Mutating a minibinder against nucleoid-associated protein A1I_00660

The target is nucleoid-associated protein A1I_00660.

Target sequence: MVNFNQFLKQAQTMQKKMQEAQEQMANTRYTGKAGGGLVEIIATGKGEVEKVSIDASLLKEEEKEMLEDLIKVAFNDAKQKCDSDSQNSMSGALSGMSLPPGFKMPF

Starting binder sequence: SRLLNLIGRYLRRLSEALTAVRRNRERVSEAGLRIFYSILDQAQALVDAMAPKADPRQVRRLRRAIRRNKRAIEDLIAAMN

Modelled complex:
């Protein structure tokens, strides 16, 4: 049994919570690492890279291909952490819908 | 996936609510319907983002449910004009 106007109010609350979760994630920093820490990248939930840290041992001509690979891995590691956190935050926003006191969902 | 299951529950609830609106006409504003349409766009984006790692059958069911709800909203808005 679903009342449209009651559900609309719940959906607006859910949408607001999703917006708030997205804004919070935009300011969150995610650290990606590669090569046991030889390359570290800090990115935000907005997709901006704030820091790149490269171990000096990789600053040789013969290490060029390894450096390129490790940068790619470190960035993708940060991105994966961000994507996972985004999915968890959206799940929390969706599952956290408030109900009036004494109300129970039908099932 | 927990997120996809939650989306599925909200899509079913919306479908039930829209069915009730058709039966009782004049219960809702166009603005309220457009809010749900916006949420359906968000749901579509989430489903698409998760599709590569999700059960293809679940993804297809969710996409179908989103399309049905969008059409129901469009029909209701058209009937108000």
């Amino acid at each position: 049994m679903v009342n449209f106007n009651q559900f609309l109010k719940q959906a607006q609350t859910m949408q607001k919570k999703m917006q708030e979760a997205q804004e919070q994630m935009a300011n969150t920093r995610y650290t990606g690492k590669a090569g046991g820490g030889l390359v570290e990248i800090i990115a935000t939930g907005k997709g901006e890279v704030e820091k790149v840290s490269i171990d000096a041992s990789l600053l040789k001509e013969e290490e060029k291909e390894m450096l390129e690979d490790l940068i790619k891995v470190a960035f993708n590691d940060a991105k994966q952490k961000c994507d996972s956190d985004s999915q968890n935050s959206m799940s929390g926003a969706l599952s956290g819908m408030s109900l009036p006191p004494g109300f129970k969902m039908p099932f | 996936s927990r997120l996809l299951n939650l989306i599925g529950r909200y899509l079913r609830r919306l479908s039930e609510a829209l069915t009730a609106v058709r039966r009782n006409r004049e219960r809702v504003s166009e603005a309220g319907l457009r809010i749900f349409y916006s949420i359906l766009d968000q749901a579509q984006a989430l489903v698409d983002a998760m599709a590569p790692k999700a059960d293809p059958r679940q993804v297809r069911r969710l996409r179908r449910a989103i399309r049905r709800n969008k059409r129901a909203i469009e029909d209701l808005i058209a009937a108000m004009n």

Every structure and every effect on binding described here comes from computation, and none has been measured.

Variant 1. With the starting binder as the baseline, what does L14Y in its first helix do?

Result: The mutation is predicted to be damaging. Binder L14 rests against target F7, whereas the tyrosine variant has no reliably modelled binding position. A larger, more polar side chain may fit poorly beside that ring.

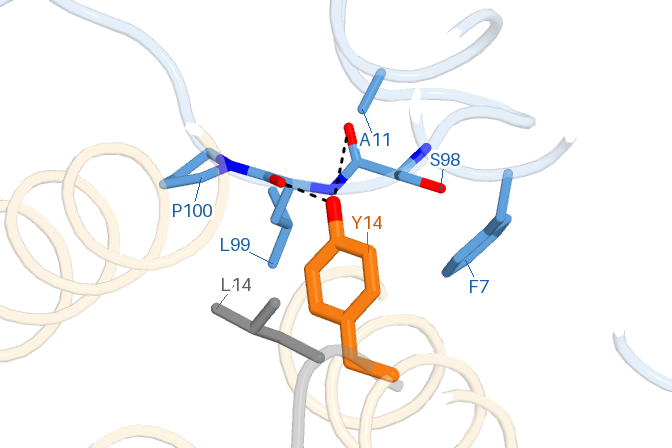
L14Y, with the old side chain in gray, the new one in orange and target residues, including F7, A11 and L99, in blue. These views use one predicted model apiece and draw its polar contacts as dashes; the text counts only contacts that most of the models share.

Variant 2. How does G32F in the binder's second helix fare?

Result: It is predicted to be damaging. The glycine only grazes target L8, and with phenylalanine the arrangement of the complex becomes uncertain. There may be too little room for a ring here.

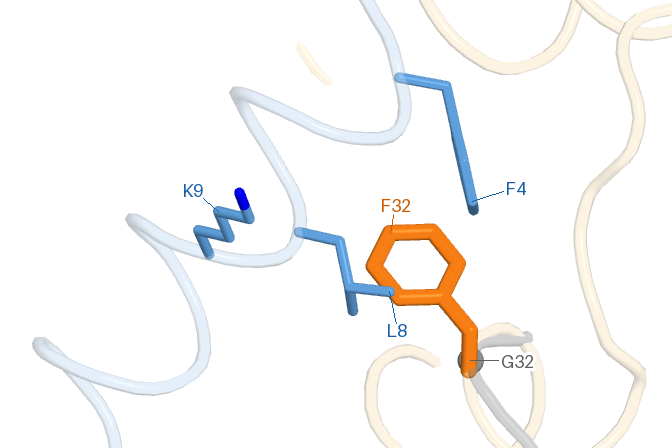
G32F overlaid on the baseline pose, with target F4, L8 and K9.

Variant 3. What follows from R27P in the binder's loop?

Result: Proline is predicted to be tolerated, and the baseline stays. The backbone hydrogen bond to target N5 gives way to a faint contact, and binder Y10 loses target M97. Neither interaction appears essential in this design.

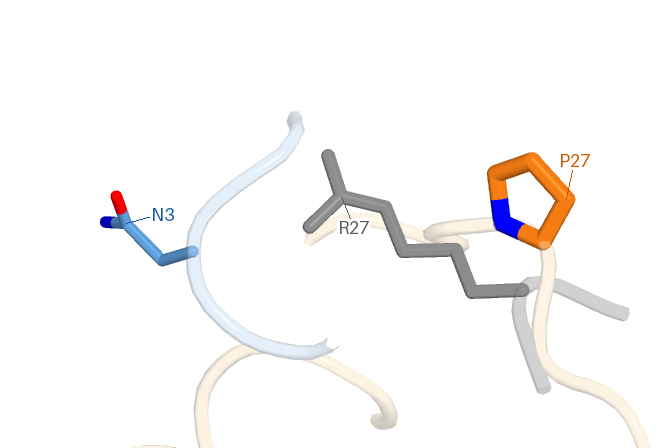
R27P beside target N3.

Variant 4. What happens when Y10R and E16N are combined in the first helix?

Result: The pair is predicted to be damaging. Binder Y10 lies against target F7, M14 and M97, while binder E16 just brushes target V2. The variant cannot be placed with confidence. A charge among nonpolar side chains is a plausible cause, but the two mutations are not separated.

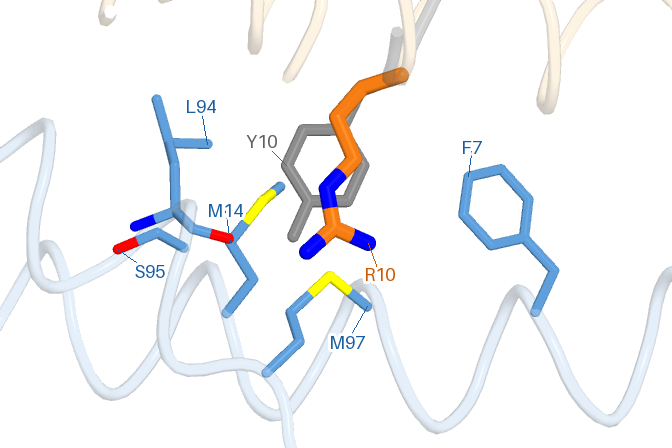
Y10R overlaid on the baseline pose, with target F7, M14 and M97.

Variant 5. What is the effect of Y10F in the same helix?

Result: This mutation is predicted to be strongly advantageous and enters the baseline. The ring keeps target F7 and M14 but loses M97, so added contacts do not explain the gain. Phenylalanine lacks tyrosine's hydroxyl, which probably spares the cost of burying a polar group in a hydrophobic patch.

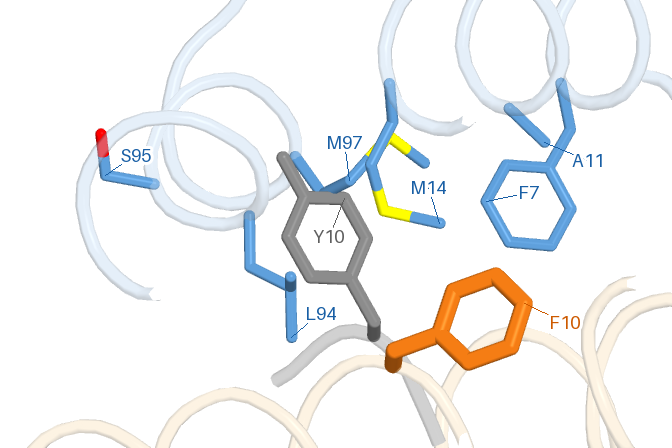
Y10F among target F7, A11, M14 and M97.

Variant 6. How does L46M in the second helix compare with the baseline?

Result: Methionine is predicted to be advantageous and is carried forward. Both side chains meet target M90, and binder F10 now also reaches target M97. The flexible, unbranched methionine may let the surfaces settle together more closely.

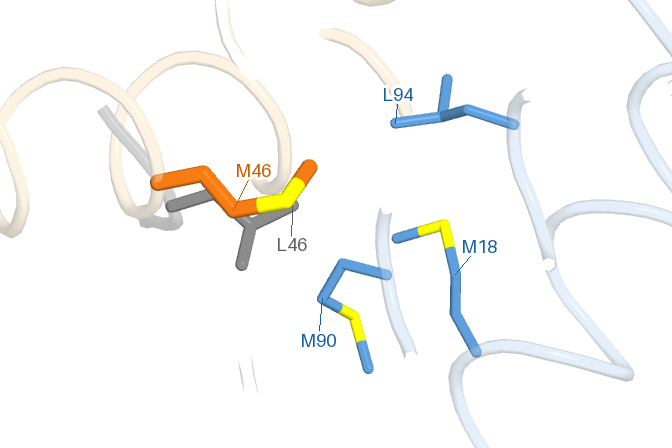
L46M with target M18, M90 and L94.

Variant 7. What comes of pairing L14E in the first helix with E26K in the loop?

Result: Together they are predicted to be severely damaging. Binder L14 contacts target F7, binder E26 has no consistent partner, and the variant yields no dependable model of the complex. Placing a carboxylate against the target's ring is the likelier problem, although E26K may contribute.

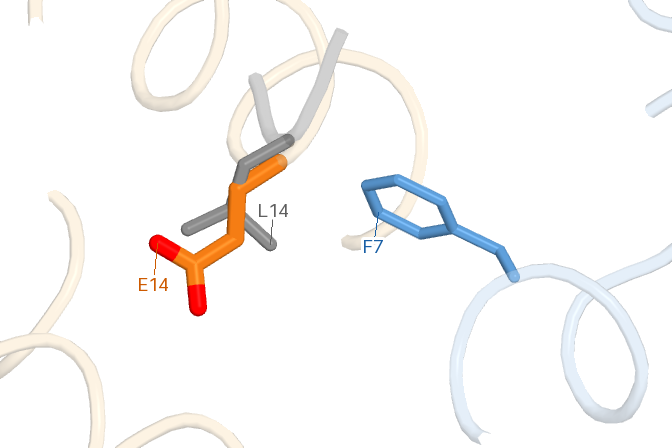
L14E beside target F7.

Variant 8. What do N24S in the first helix and A43L in the second do together?

Result: The combination is predicted to be advantageous, and both mutations join the baseline. Binder position 24 has no lasting target contact before or after, while leucine at 43 gains a light touch on target L94. Elsewhere, binder F10 picks up target A11, and binder A17 settles against target V2 and F4. A small adjustment in packing may be responsible, but neither mutation can be credited alone.

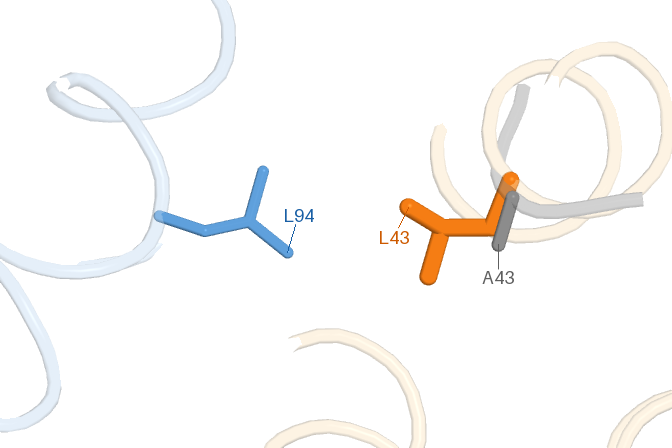
A43L beside target L94.

Variant 9. How does the binder respond to I39H in its second helix?

Result: Histidine is predicted to be severely damaging. Isoleucine fits against target A11, M14 and Q15. Histidine keeps A11 and hydrogen-bonds to Q15 but gives up M14. Binder S38 and Q42 lose their own hydrogen bonds to target Q15, and binder I7 parts from target L94. The new polar bond seems a poor trade for the packing and bonds it displaces.

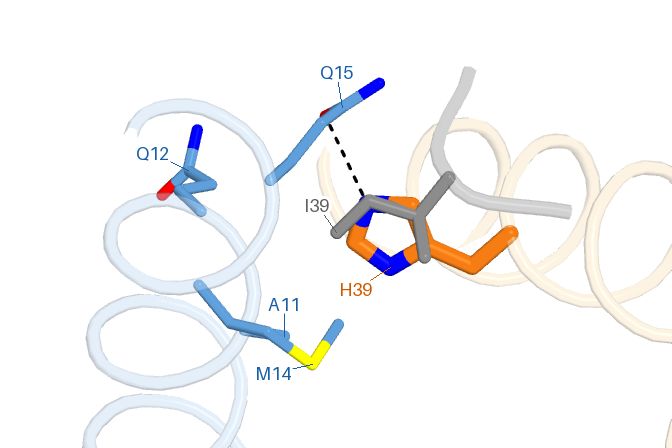
I39H with target A11, Q12, M14 and Q15.

Variant 10. What if V28F in the loop accompanies I39K in the second helix?

Result: This pair is predicted to be severely damaging. In the baseline, binder V28 meets target F4, and binder I39 covers target A11, M14 and Q15. How the variant would sit is unclear. Extra bulk at 28, a charge at 39 or both could be the cause.

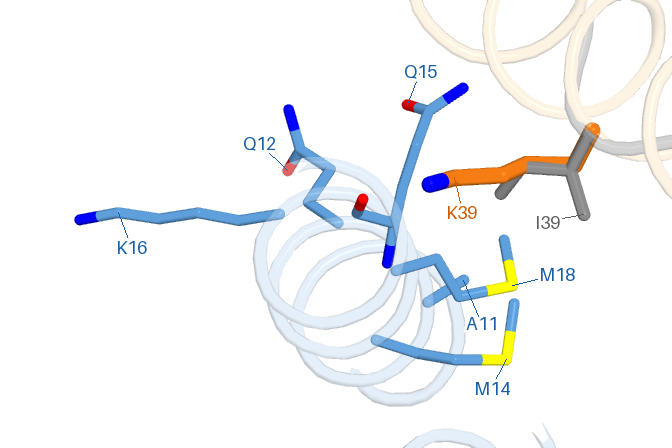
I39K overlaid on the baseline pose, with target A11, M14, Q15 and M18.

Variant 11. What is the outcome of R9Y with L14K, both in the first helix?

Result: The two are predicted to be severely damaging. Binder R9 hydrogen-bonds to target S98 and binder L14 leans on target F7, but no trustworthy arrangement emerges after mutation. The earlier variants at position 14 cast suspicion on the lysine, though this pair alone cannot settle the matter.

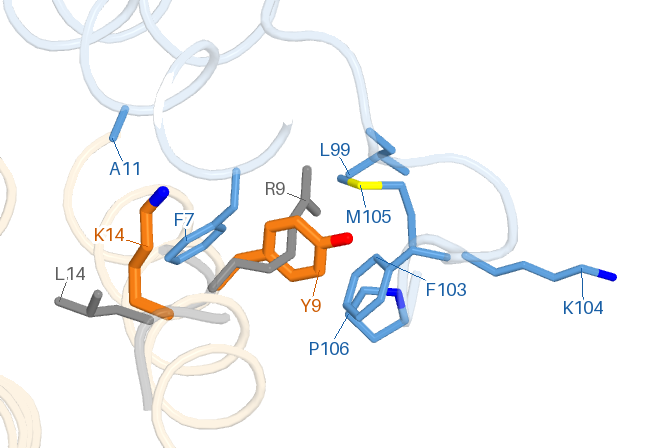
R9Y and L14K with target F7, A11, L99 and F103.

Variant 12. What does F36L do in the second helix?

Result: Leucine is predicted to be tolerated, leaving the baseline unchanged. It retains target F4, F7 and L8 but no longer reaches A11. Binder A17 and L18 lose target F4, while A17 gains target F7 and binder R13 gains packing against target M97. A sizeable hydrophobic side chain seems sufficient here, even without a ring.

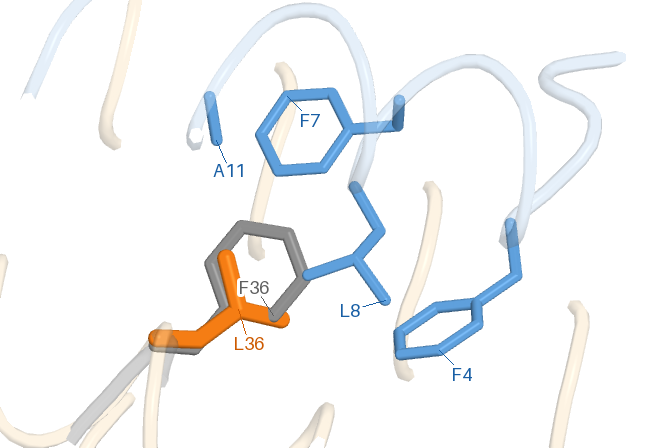
F36L among target F4, F7, L8 and A11.

Variant 13. How does F10V in the first helix fare?

Result: Valine is predicted to be damaging. Phenylalanine spans target F7, A11, M14 and M97, whereas valine reaches only M97 and S98. Binder M50 also loses target Q87. Binder R13 gains a hydrogen bond to the target L99 backbone and binder L43 closes on target L94, but apparently neither compensates. Valine is probably too short to bridge the two helical stretches of the target.

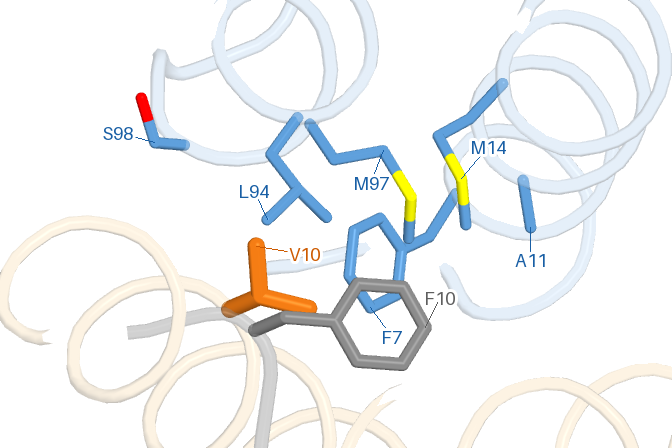
F10V with target F7, A11, M14, M97 and S98.

Variant 14. What does R9Y in the first helix do alone?

Result: It is predicted to be tolerated and is not carried forward. Packing against target S98 replaces the hydrogen bond to that residue, and binder A17 loses target F4. Since variant 11 shares this baseline, the comparison points to L14K as the main source of its predicted damage.

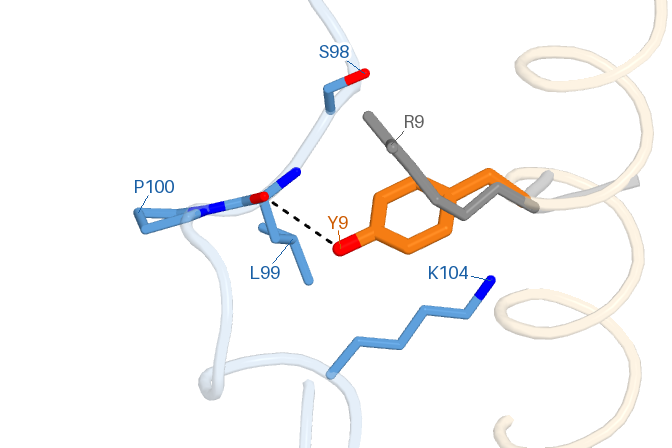
R9Y with target S98, L99, P100 and K104.

Variant 15. What happens with L3I in the first helix and V28Y in the loop?

Result: The combination is predicted to be severely damaging. Binder position 3 keeps target Q87 but exchanges M90 and L94 for S91. Tyrosine at 28 still meets target F4, yet binder A17 and L18 lose that ring, and binder I7 loses target L94. Hydrophobic packing thus thins in two regions, which may reflect altered branching at 3, added bulk at 28 or both.

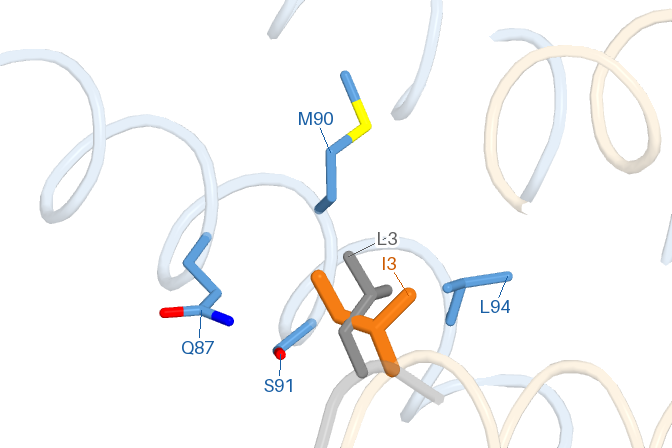
L3I with target Q87, M90, S91 and L94.

Variant 16. What is the effect of L6F in the first helix?

Result: Phenylalanine is predicted to be severely damaging here. Leucine lies along target S91, L94 and S95, while the ring meets M14, L94 and L99 and the binder shifts position. Binder L3, I7 and F10 lose target Q87, L94 and M97, respectively. In exchange, binder R13 hydrogen-bonds to the target P100 backbone and binder Q42 rests against target Q15. The ring seems too bulky for the original fit.

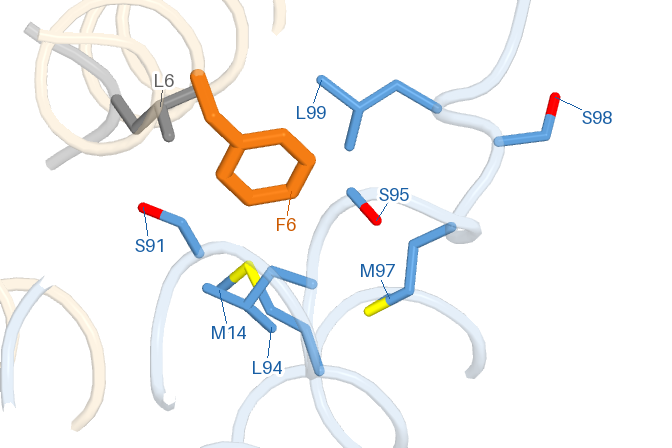
L6F with target M14, S91, L94, S95 and L99.

Variant 17. How does E16I in the first helix compare with the baseline?

Result: The mutation is predicted to be tolerated, and the baseline stands. A marginal contact with target V2 disappears. Binder A17 also loses target V2 and F4, and binder L18 loses F4. These contacts appear to be dispensable.

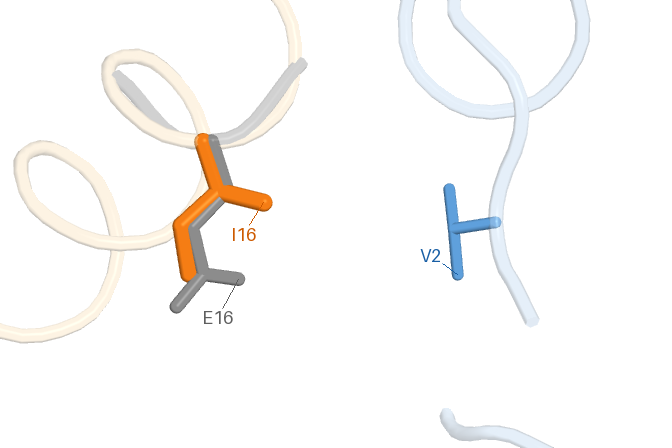
E16I with target V2.

Variant 18. What follows from S38D in the second helix?

Result: Aspartate is predicted to be tolerated but is not adopted. Serine hydrogen-bonds to target Q15, which aspartate only skims. That bond probably contributes little, so its loss alone is unlikely to explain the outcome of I39H.

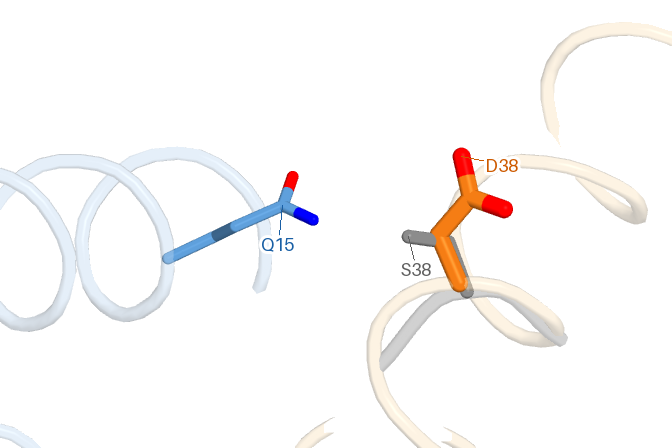
S38D beside target Q15.

Variant 19. What does A17W do in the first helix?

Result: Tryptophan is predicted to be damaging. Alanine sits against target V2 and F4, while tryptophan contacts F4, F7 and F103 and hydrogen-bonds to the F4 backbone. However, binder F10 loses target A11 and binder L18 loses target F4. The large ring may make its own contacts at the expense of the surrounding fit.

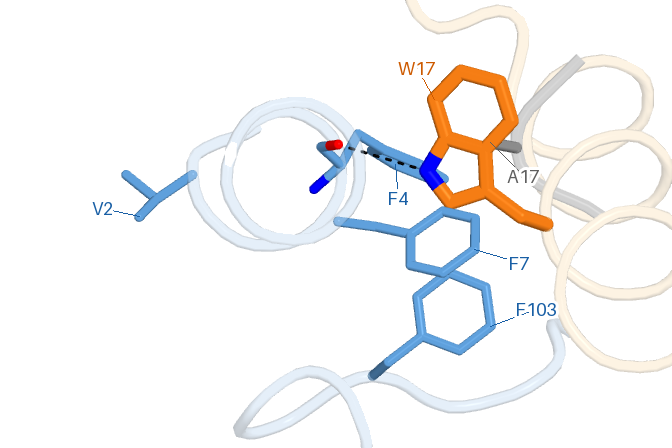
A17W with target V2, F4, F7 and F103.

The best design overall is variant 8, which carries Y10F, N24S, A43L and L46M. It is predicted to bind far better than the starting binder, and its interface is modelled with confidence.

Final binder sequence: SRLLNLIGRFLRRLSEALTAVRRSRERVSEAGLRIFYSILDQLQAMVDAMAPKADPRQVRRLRRAIRRNKRAIEDLIAAMN

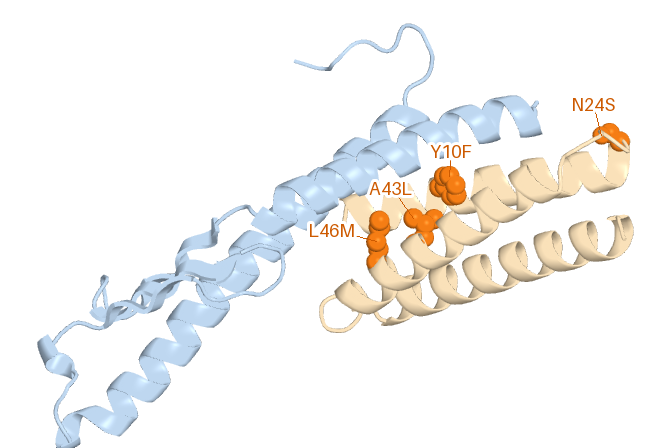
The whole final complex, with the target in pale blue, the binder in pale orange and the side chains that differ from the start as orange spheres.

For this target, the predictions favor a hydrophobic binder face with closely matched side-chain sizes. Binder position 10 does best with phenylalanine, which bridges target F7, A11, M14 and M97. Leucine is favored at binder position 14, against target F7, and at 6, along target S91, L94 and S95. Isoleucine suits binder position 39, over target A11, M14 and Q15, and methionine suits 46, beside target M18 and M90. Binder position 36 accepts phenylalanine or leucine against target F4, F7 and L8. Keeping binder L3, S24, V28 and L43 is also favored, though that evidence comes only from paired mutations.

Binder positions 9, 16, 27 and 38 each accept the single substitution tried, so their polar side chains appear secondary. The predictions argue against polar or charged groups at binder positions 10, 14 and 39, a short side chain at 10, and large rings at 6, 17, 32 and possibly 28.